Editing a nanobody against a DUF7673 domain-containing protein

The target is a DUF7673 domain-containing protein from Pseudomonadota, possibly just one domain of it.

Target sequence: METTQLEALKRLWVIAQGTSGQCRRVAGFLLCLYNGQRFPFDMTEFRGLDSDIFKDCLQVLILDYNPKKEIHELLNLSSNDFEKLAIDWQIEAKNN

Starting nanobody, numbered sequentially along the chain: EVQLVESGGGLVQAGGSLRLSCVASGIISRSNVMAWYRQPPGNERDWVATILEKYVSYADSVKGRFTVSRDNAKNTLYLQMNSLEPEDTATYYCWDQNNNIWGQGTLVTVSS

In silico complex, binder last:
């Protein structure tokens, strides 16, 4: 059985590929963990999530606190998959 | 070791339907993220759909026409493809994202 945090990350990834407003908020959260300098996340976006989705976000924060791998690697994805996620949602990277 | 085998591909007329199956030869956790991808001839592999338990997401190009389902008792993932169009012609791949295991693919050809 996989850890609670990894299961939460998997659920959030599938949700982020959806089409609703919550799905966009989850995509923004995951993009921030992927590259927070380019994809900052407004923490008040959590207020727009159902409680179970919000709790999954908390589990992923625990997972990413001491990471051995990037979140896209934990999902067996590449950085290109996350770059495409940003393009699909039209989430613009922040210029440094 | 888990292996994935796709089947159900073939030649079909535009407007027709096919049901693809992906059978696992080993034990796959019900919590595995499973996906369908397709590779049109001469093109890159494109995402079609992803499923985890009750959560399913579809590419815009197939939404409303394709349905993913899962029979956990048979270790089988299905892709029901309706209203097929020639642009759906591709080799269809099943992917176990958790284990990073791909099937060998099944060819779907949609003729006009």
């Amino acid at each position: 059985m996989e850890t609670t945090q990894l299961e939460a990350l998997k659920r959030l990834w599938v949700i982020a590929q959806g089409t609703s407003g919550q799905c966009r908020r989850v995509a923004g959260f995951l993009l921030c963990l992927y590259n927070g300098q380019r994809f900052p996340f407004d923490m008040t976006e959590f207020r727009g999530l159902d409680s179970d989705i919000f709790k999954d976000c908390l589990q992923v924060l625990i997972l990413d606190y001491n990471p051995k791998k990037e979140i896209h690697e934990l999902l067996n994805l590449s950085s290109n998959d996350f770059e495409k996620l940003a393009i699909d949602w039209q989430i613009e990277a922040k210029n440094n | 070791e888990v292996q994935l085998v796709e089947s159900g591909g073939g030649l079909v007329q535009a407007g027709g339907s096919l049901r693809l199956s992906c059978v696992a030869s080993g034990i796959i956790s019900r919590s595995n993220v499973m996906a369908w991808y397709r590779q049109p001839p001469g093109n890159e592999r494109d995402w079609v759909a992803t499923i985890l338990e009750k959560y399913v997401s579809y590419a815009d190009s197939v939404k409303g026409r394709f349905t993913v389902s899962r029979d956990n008792a048979k270790n089988t993932l299905y892709l029901q493809m309706n209203s097929l169009e020639p642009e759906d012609t591709a080799t269809y791949y099943c992917w176990d994202q958790n284990n990073n295991i791909w099937g060998q693919g099944t060819l779907v050809t949609v003729s006009s």

Every structure and outcome here is a computed prediction, not a laboratory measurement.

Round 1. If we change the binder's tyrosine 55 to arginine and asparagine 99 to serine, it is predicted to bind worse. Tyr55, in CDR2, lies against the target's Arg11, Val14 and Ile15, while Asn99 only grazes target Asn76. The variant has no reliable pose. Trading an aromatic ring for a positive charge beside Arg11 is the likelier problem, and the start remains the working design.

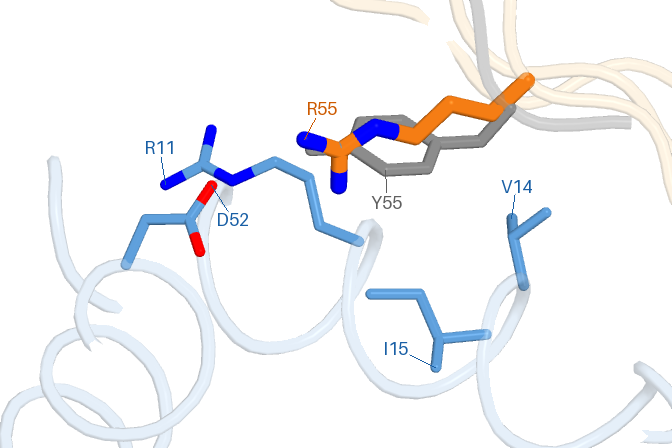
Tyrosine 55 to arginine, overlaid on the earlier pose near target Arg11, Val14 and Ile15, with the old side chain gray, the new one orange and target residues blue. In every panel, a dashed line is a polar contact in that particular model; only those that persist from model to model count as bonds in the text.

Round 2. Judged against the working design, serine 57 to leucine with glutamine 97 to phenylalanine weakens predicted binding. Ser57 hydrogen-bonds to the target backbone at Val14 and Gly18, and Gln97, in CDR3, does so at Leu75. Neither hydrophobic replacement can make such side-chain bonds, which may be why no convincing pose emerges.

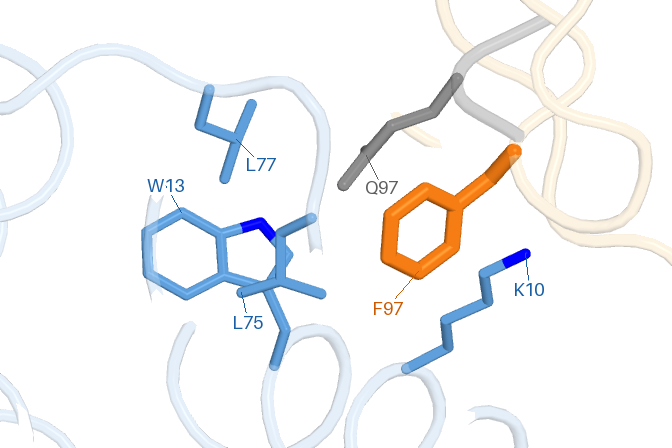
Glutamine 97 to phenylalanine, with target Lys10, Trp13, Leu75 and Leu77.

Round 3. Introduce asparagine 32 to serine and valine 33 to isoleucine, and we see much tighter predicted binding. In CDR1, position 32 still only brushes target Lys10, and Ile33 keeps valine's contacts with target Lys10 and Val14. Binder Asn98 gains a hydrogen bond to Lys10 and loses its backbone bond to target Asn76. Isoleucine's extra carbon may fill the space better, though the edits are not separated. Both enter the working design.

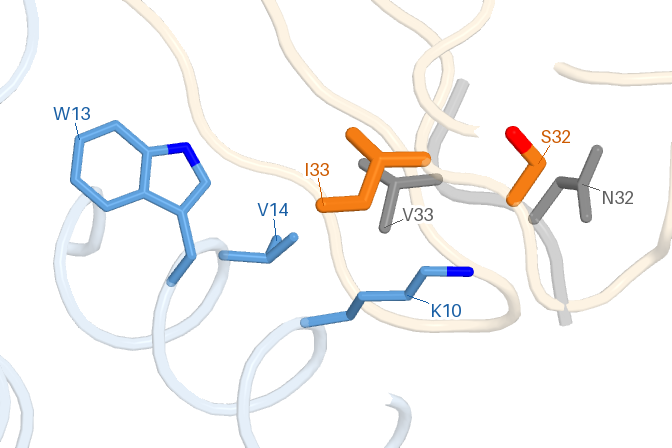
Valine 33 to isoleucine and asparagine 32 to serine, with target Lys10, Trp13 and Val14.

Round 4. If serine 31 goes to glutamine, the binder is expected to bind about equally well. The longer side chain trades a hydrogen bond to target Glu2 for packing on Glu7, while the backbone bond to Lys10 survives. It looks like an even exchange, and Ser31 stays.

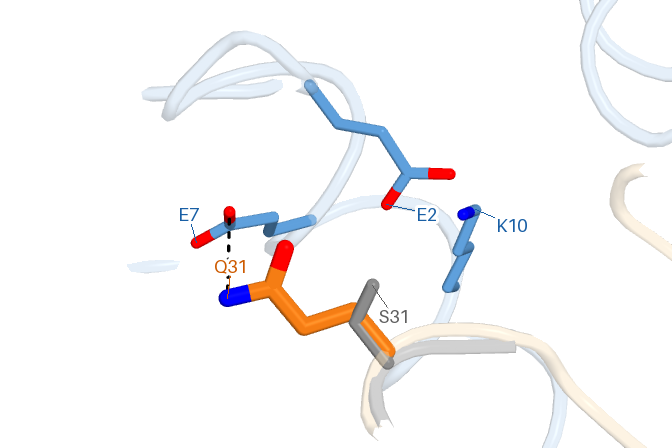
Serine 31 to glutamine, with target Glu2, Glu7 and Lys10.

Round 5. Against the working design, isoleucine 33 to glycine greatly diminishes predicted binding. Glycine leaves no side chain to rest on target Val14 and the aliphatic stem of Lys10, and the model cannot place the binder with confidence. Hydrophobic bulk here appears important, so we keep Ile33.

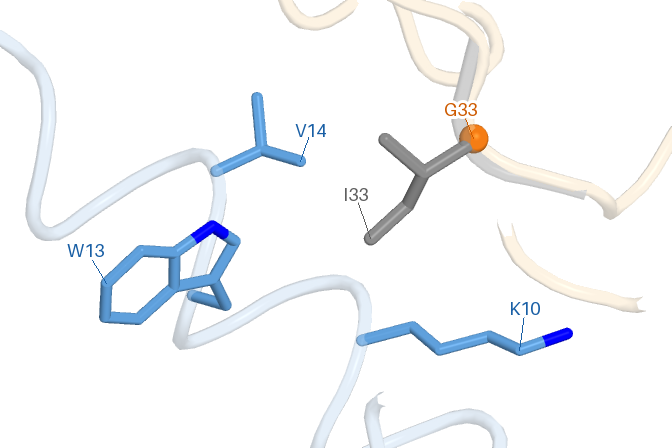
Isoleucine 33 to glycine, overlaid on the earlier pose near target Lys10, Trp13 and Val14.

Round 6. With serine 31 to lysine, isoleucine 33 to leucine, leucine 52 to isoleucine and serine 57 to asparagine, we see far looser predicted binding. No dependable pose remains. Lys31 brings positive charge near target Lys10, and the other three edits reshape side chains that meet target Val14. Any of them could be responsible, and none is kept.

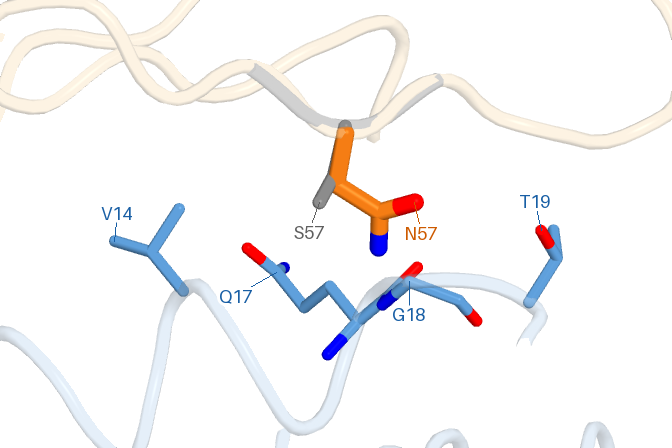
Serine 57 to asparagine, overlaid on the earlier pose near target Val14, Gln17, Gly18 and Thr19.

Round 7. If we change serine 57 to isoleucine and asparagine 98 to arginine, the binder is predicted to bind far worse. Asn98 hydrogen-bonds to target Glu2 and Lys10, and arginine could be repelled by the latter. Isoleucine, meanwhile, puts a branched group where serine closely approaches the target backbone. With the pose uncertain, both explanations are guesses.

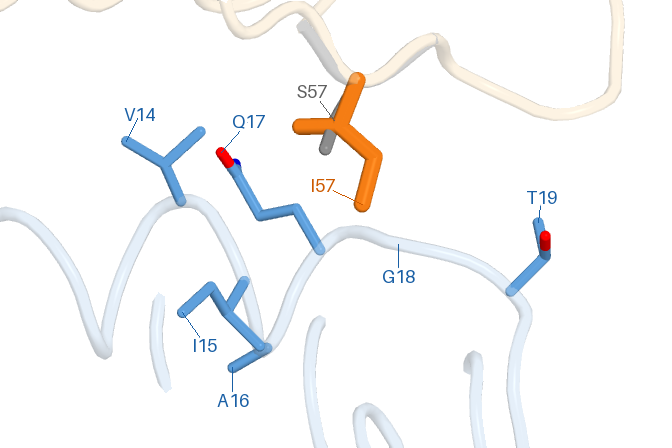
Serine 57 to isoleucine, overlaid on the earlier pose beside target Val14 through Thr19.

Round 8. Compared with the working design, leucine 52 to valine improves predicted binding. Valine still packs on target Lys10, Arg11 and Val14, and neighboring binder Glu53 now forms a salt bridge with Arg11. Binder Asn98 regains its backbone bond to target Asn76, though Ser31 and Thr50 lose hydrogen bonds to target Lys10 and Gln17, respectively. The loop may settle in a way that favors the charge pair. Val52 is carried forward.

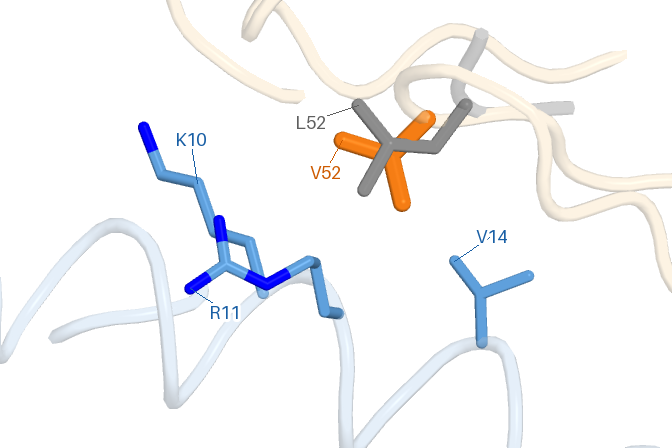
Leucine 52 to valine, with target Lys10, Arg11 and Val14.

Round 9. Introduce glutamate 53 to lysine and tyrosine 55 to glutamine, and predicted binding becomes much looser. The first replaces the salt-bridge partner of target Arg11 with a like charge, and the second removes the ring covering Arg11, Val14 and Ile15. Both plausibly contribute to the lack of a credible pose, and the working design stands.

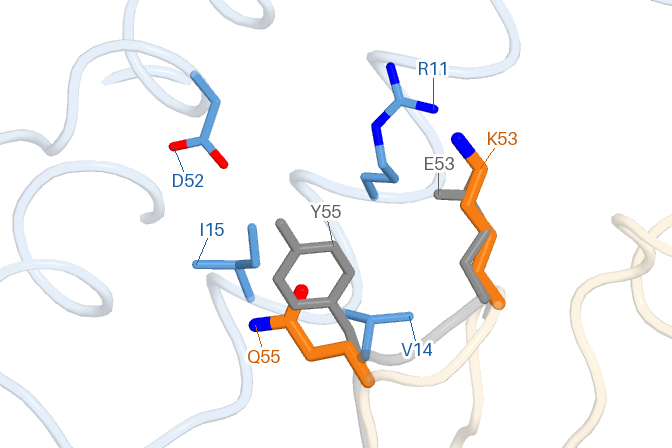
Tyrosine 55 to glutamine and glutamate 53 to lysine, overlaid on the earlier pose near target Arg11, Val14 and Ile15.

Round 10. If we make valine 56 to alanine, serine 57 to alanine, asparagine 98 to aspartate and asparagine 100 to arginine together, the binder is expected to bind better. Asp98 forms a salt bridge with target Lys10, despite sitting near the like-charged Glu2, and Arg100 adds a hydrogen bond to its packing on target Asn76. Position 56 remains marginal. Ala57 gives up serine's bonds to the target backbone but still touches Gln17, so those bonds seem dispensable. The new CDR3 interactions could explain the gain, but no edit is isolated. All four join the working design.

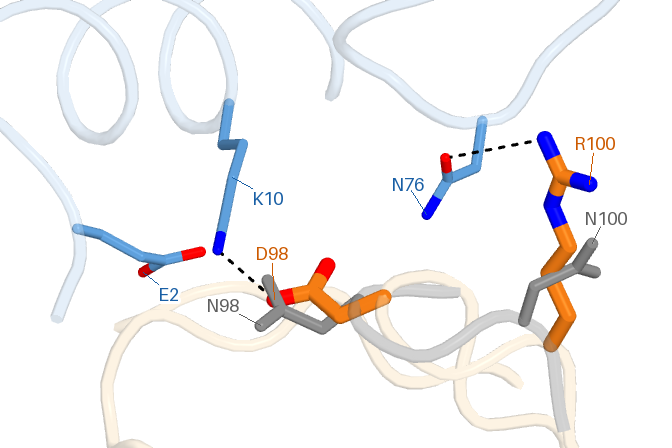
Asparagine 98 to aspartate and asparagine 100 to arginine, with target Glu2, Lys10 and Asn76.

Round 11. Judged against the working design, valine 52 to phenylalanine leaves predicted binding about the same. The ring keeps contact with target Lys10 and Arg11 and reaches Glu7 instead of Val14. A large side chain apparently finds room here, so valine's advantage over leucine is unlikely to be size alone. Val52 stays.

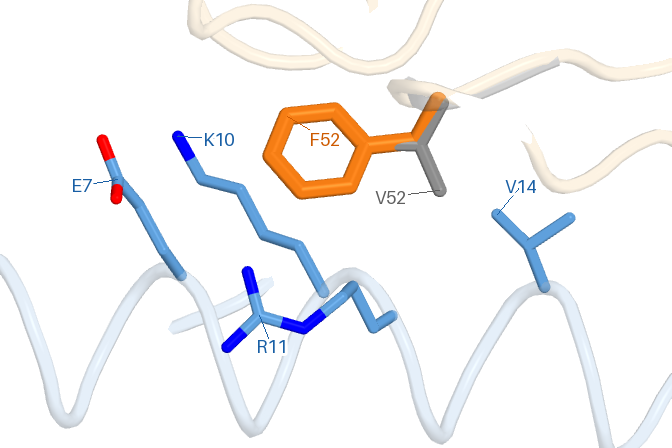
Valine 52 to phenylalanine, with target Glu7, Lys10, Arg11 and Val14.

Round 12. With serine 29 to threonine and alanine 57 to leucine, we see much looser predicted binding. Position 29 loses only a glancing contact with target Glu2. Leu57 touches target Val14 as well as Gln17, but binder Val52 comes away from target Arg11, and framework Lys63 from target Thr19. The added bulk may be propping the surfaces apart. We keep neither edit.

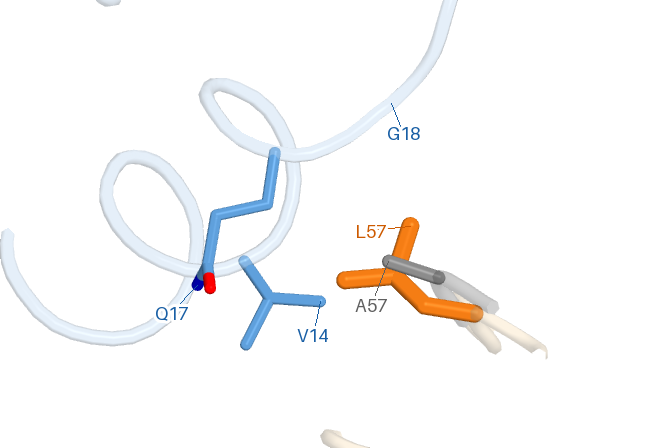
Alanine 57 to leucine, with target Val14, Gln17 and Gly18.

Round 13. If threonine 50 goes to phenylalanine, the binder is predicted to bind worse. The ring keeps target Val14 and adds Gln17, and new packing appears elsewhere, including binder Ile33 on target Trp13. However, binder Ser31 loses its backbone bond to target Lys10, and Gln97 leaves target Leu77. The ring may shift the fit unfavorably, though the contacts do not settle it. Thr50 stays.

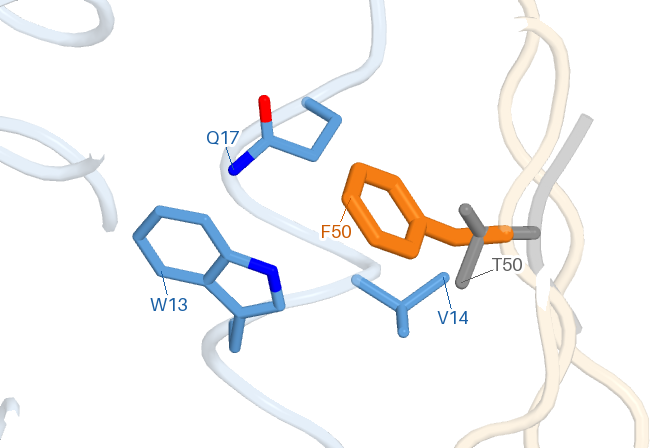
Threonine 50 to phenylalanine, with target Trp13, Val14 and Gln17.

Round 14. Relative to the working design, glutamine 97 to glycine sharply reduces predicted binding. Gln97 hydrogen-bonds to the backbone of target Leu75, packs on Leu77 and bonds to Asn76 through its own backbone. Glycine removes the side chain and probably loosens CDR3, and no trustworthy pose results. We retain the glutamine.

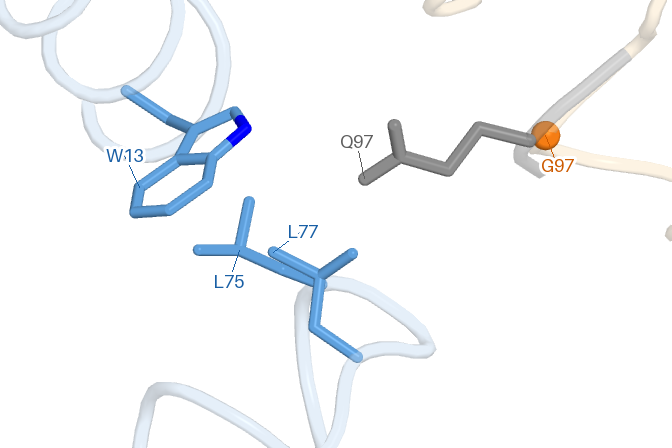
Glutamine 97 to glycine, overlaid on the earlier pose near target Trp13, Leu75 and Leu77.

Round 15. Introduce serine 29 to asparagine, and predicted binding holds steady. The faint contact with target Glu2 disappears, while binder Lys63 gains a hydrogen bond to target Thr19. Position 29 seems peripheral, which points toward Leu57 as the trouble in round 12. Ser29 stays.

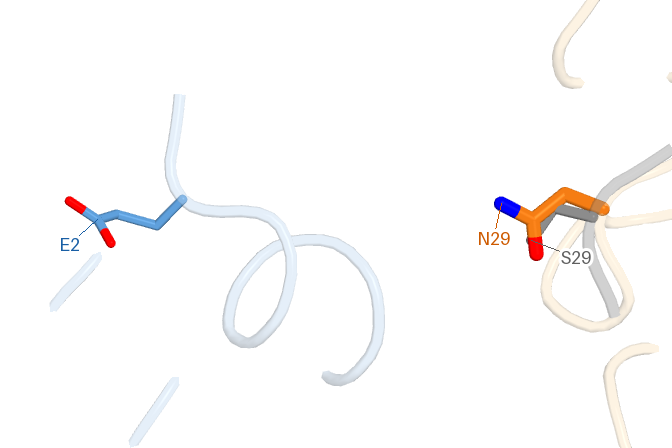
Serine 29 to asparagine, with target Glu2.

Round 16. If we change glutamate 53 to asparagine, the binder is expected to bind worse. The shorter, neutral side chain loses the salt bridge and scarcely reaches target Arg11, and binder Lys63 slips off target Thr19. The bridge seems to be worth more than any repulsion from nearby target Glu7, so Glu53 remains.

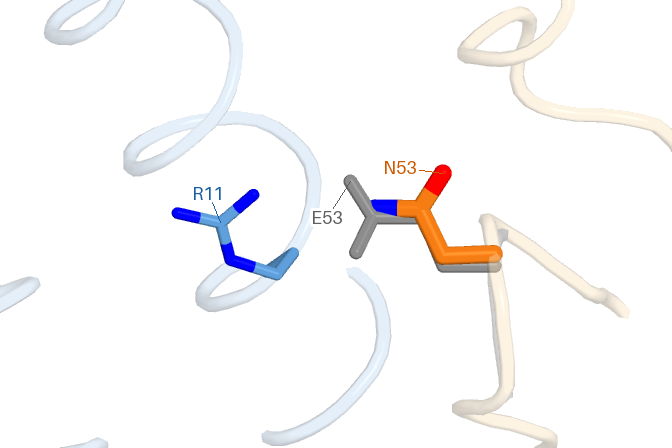
Glutamate 53 to asparagine, with target Arg11.

The best design is the one from round 10, with a confidently modelled interface and far better predicted binding than the start. It carries Ser32, Ile33, Val52, Ala56, Ala57, Asp98 and Arg100.

Final sequence: EVQLVESGGGLVQAGGSLRLSCVASGIISRSSIMAWYRQPPGNERDWVATIVEKYAAYADSVKGRFTVSRDNAKNTLYLQMNSLEPEDTATYYCWDQDNRIWGQGTLVTVSS

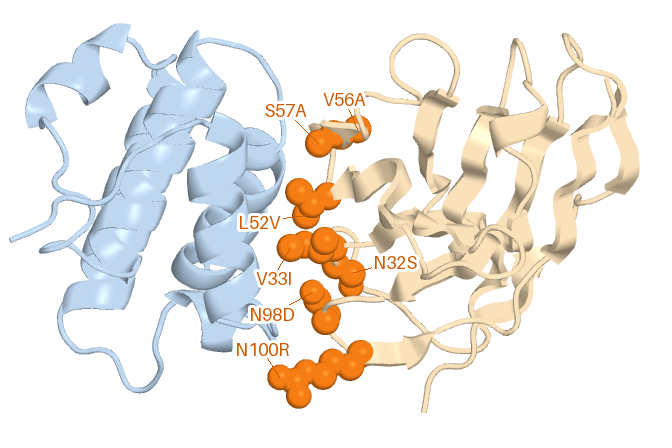
The final complex, with the target pale blue, the binder pale orange and side chains that differ from the start as orange spheres.

The predictions favor a binder that covers the target helix around Lys10, Arg11, Val14 and Ile15 with hydrophobic side chains: isoleucine at 33, valine or phenylalanine at 52, and probably tyrosine at 55, which was never changed alone. They favor acidic partners for that helix's positive charges, with Glu53 facing Arg11 and, less certainly, Asp98 facing Lys10. At the target's Leu75 to Leu77, they favor glutamine at binder position 97 for hydrogen bonding and packing, with Arg100 a plausible support.

Binder positions 29 and 31 tolerate the neutral polar swaps tested alone, while 50 and 57 appear best kept small. Avoid glycine at 33 or 97, phenylalanine at 50 and loss of the acid at 53. Bulk at 57 and new positive charges facing the target's Lys10 or Arg11 also look unfavorable, although that evidence comes only from combined edits.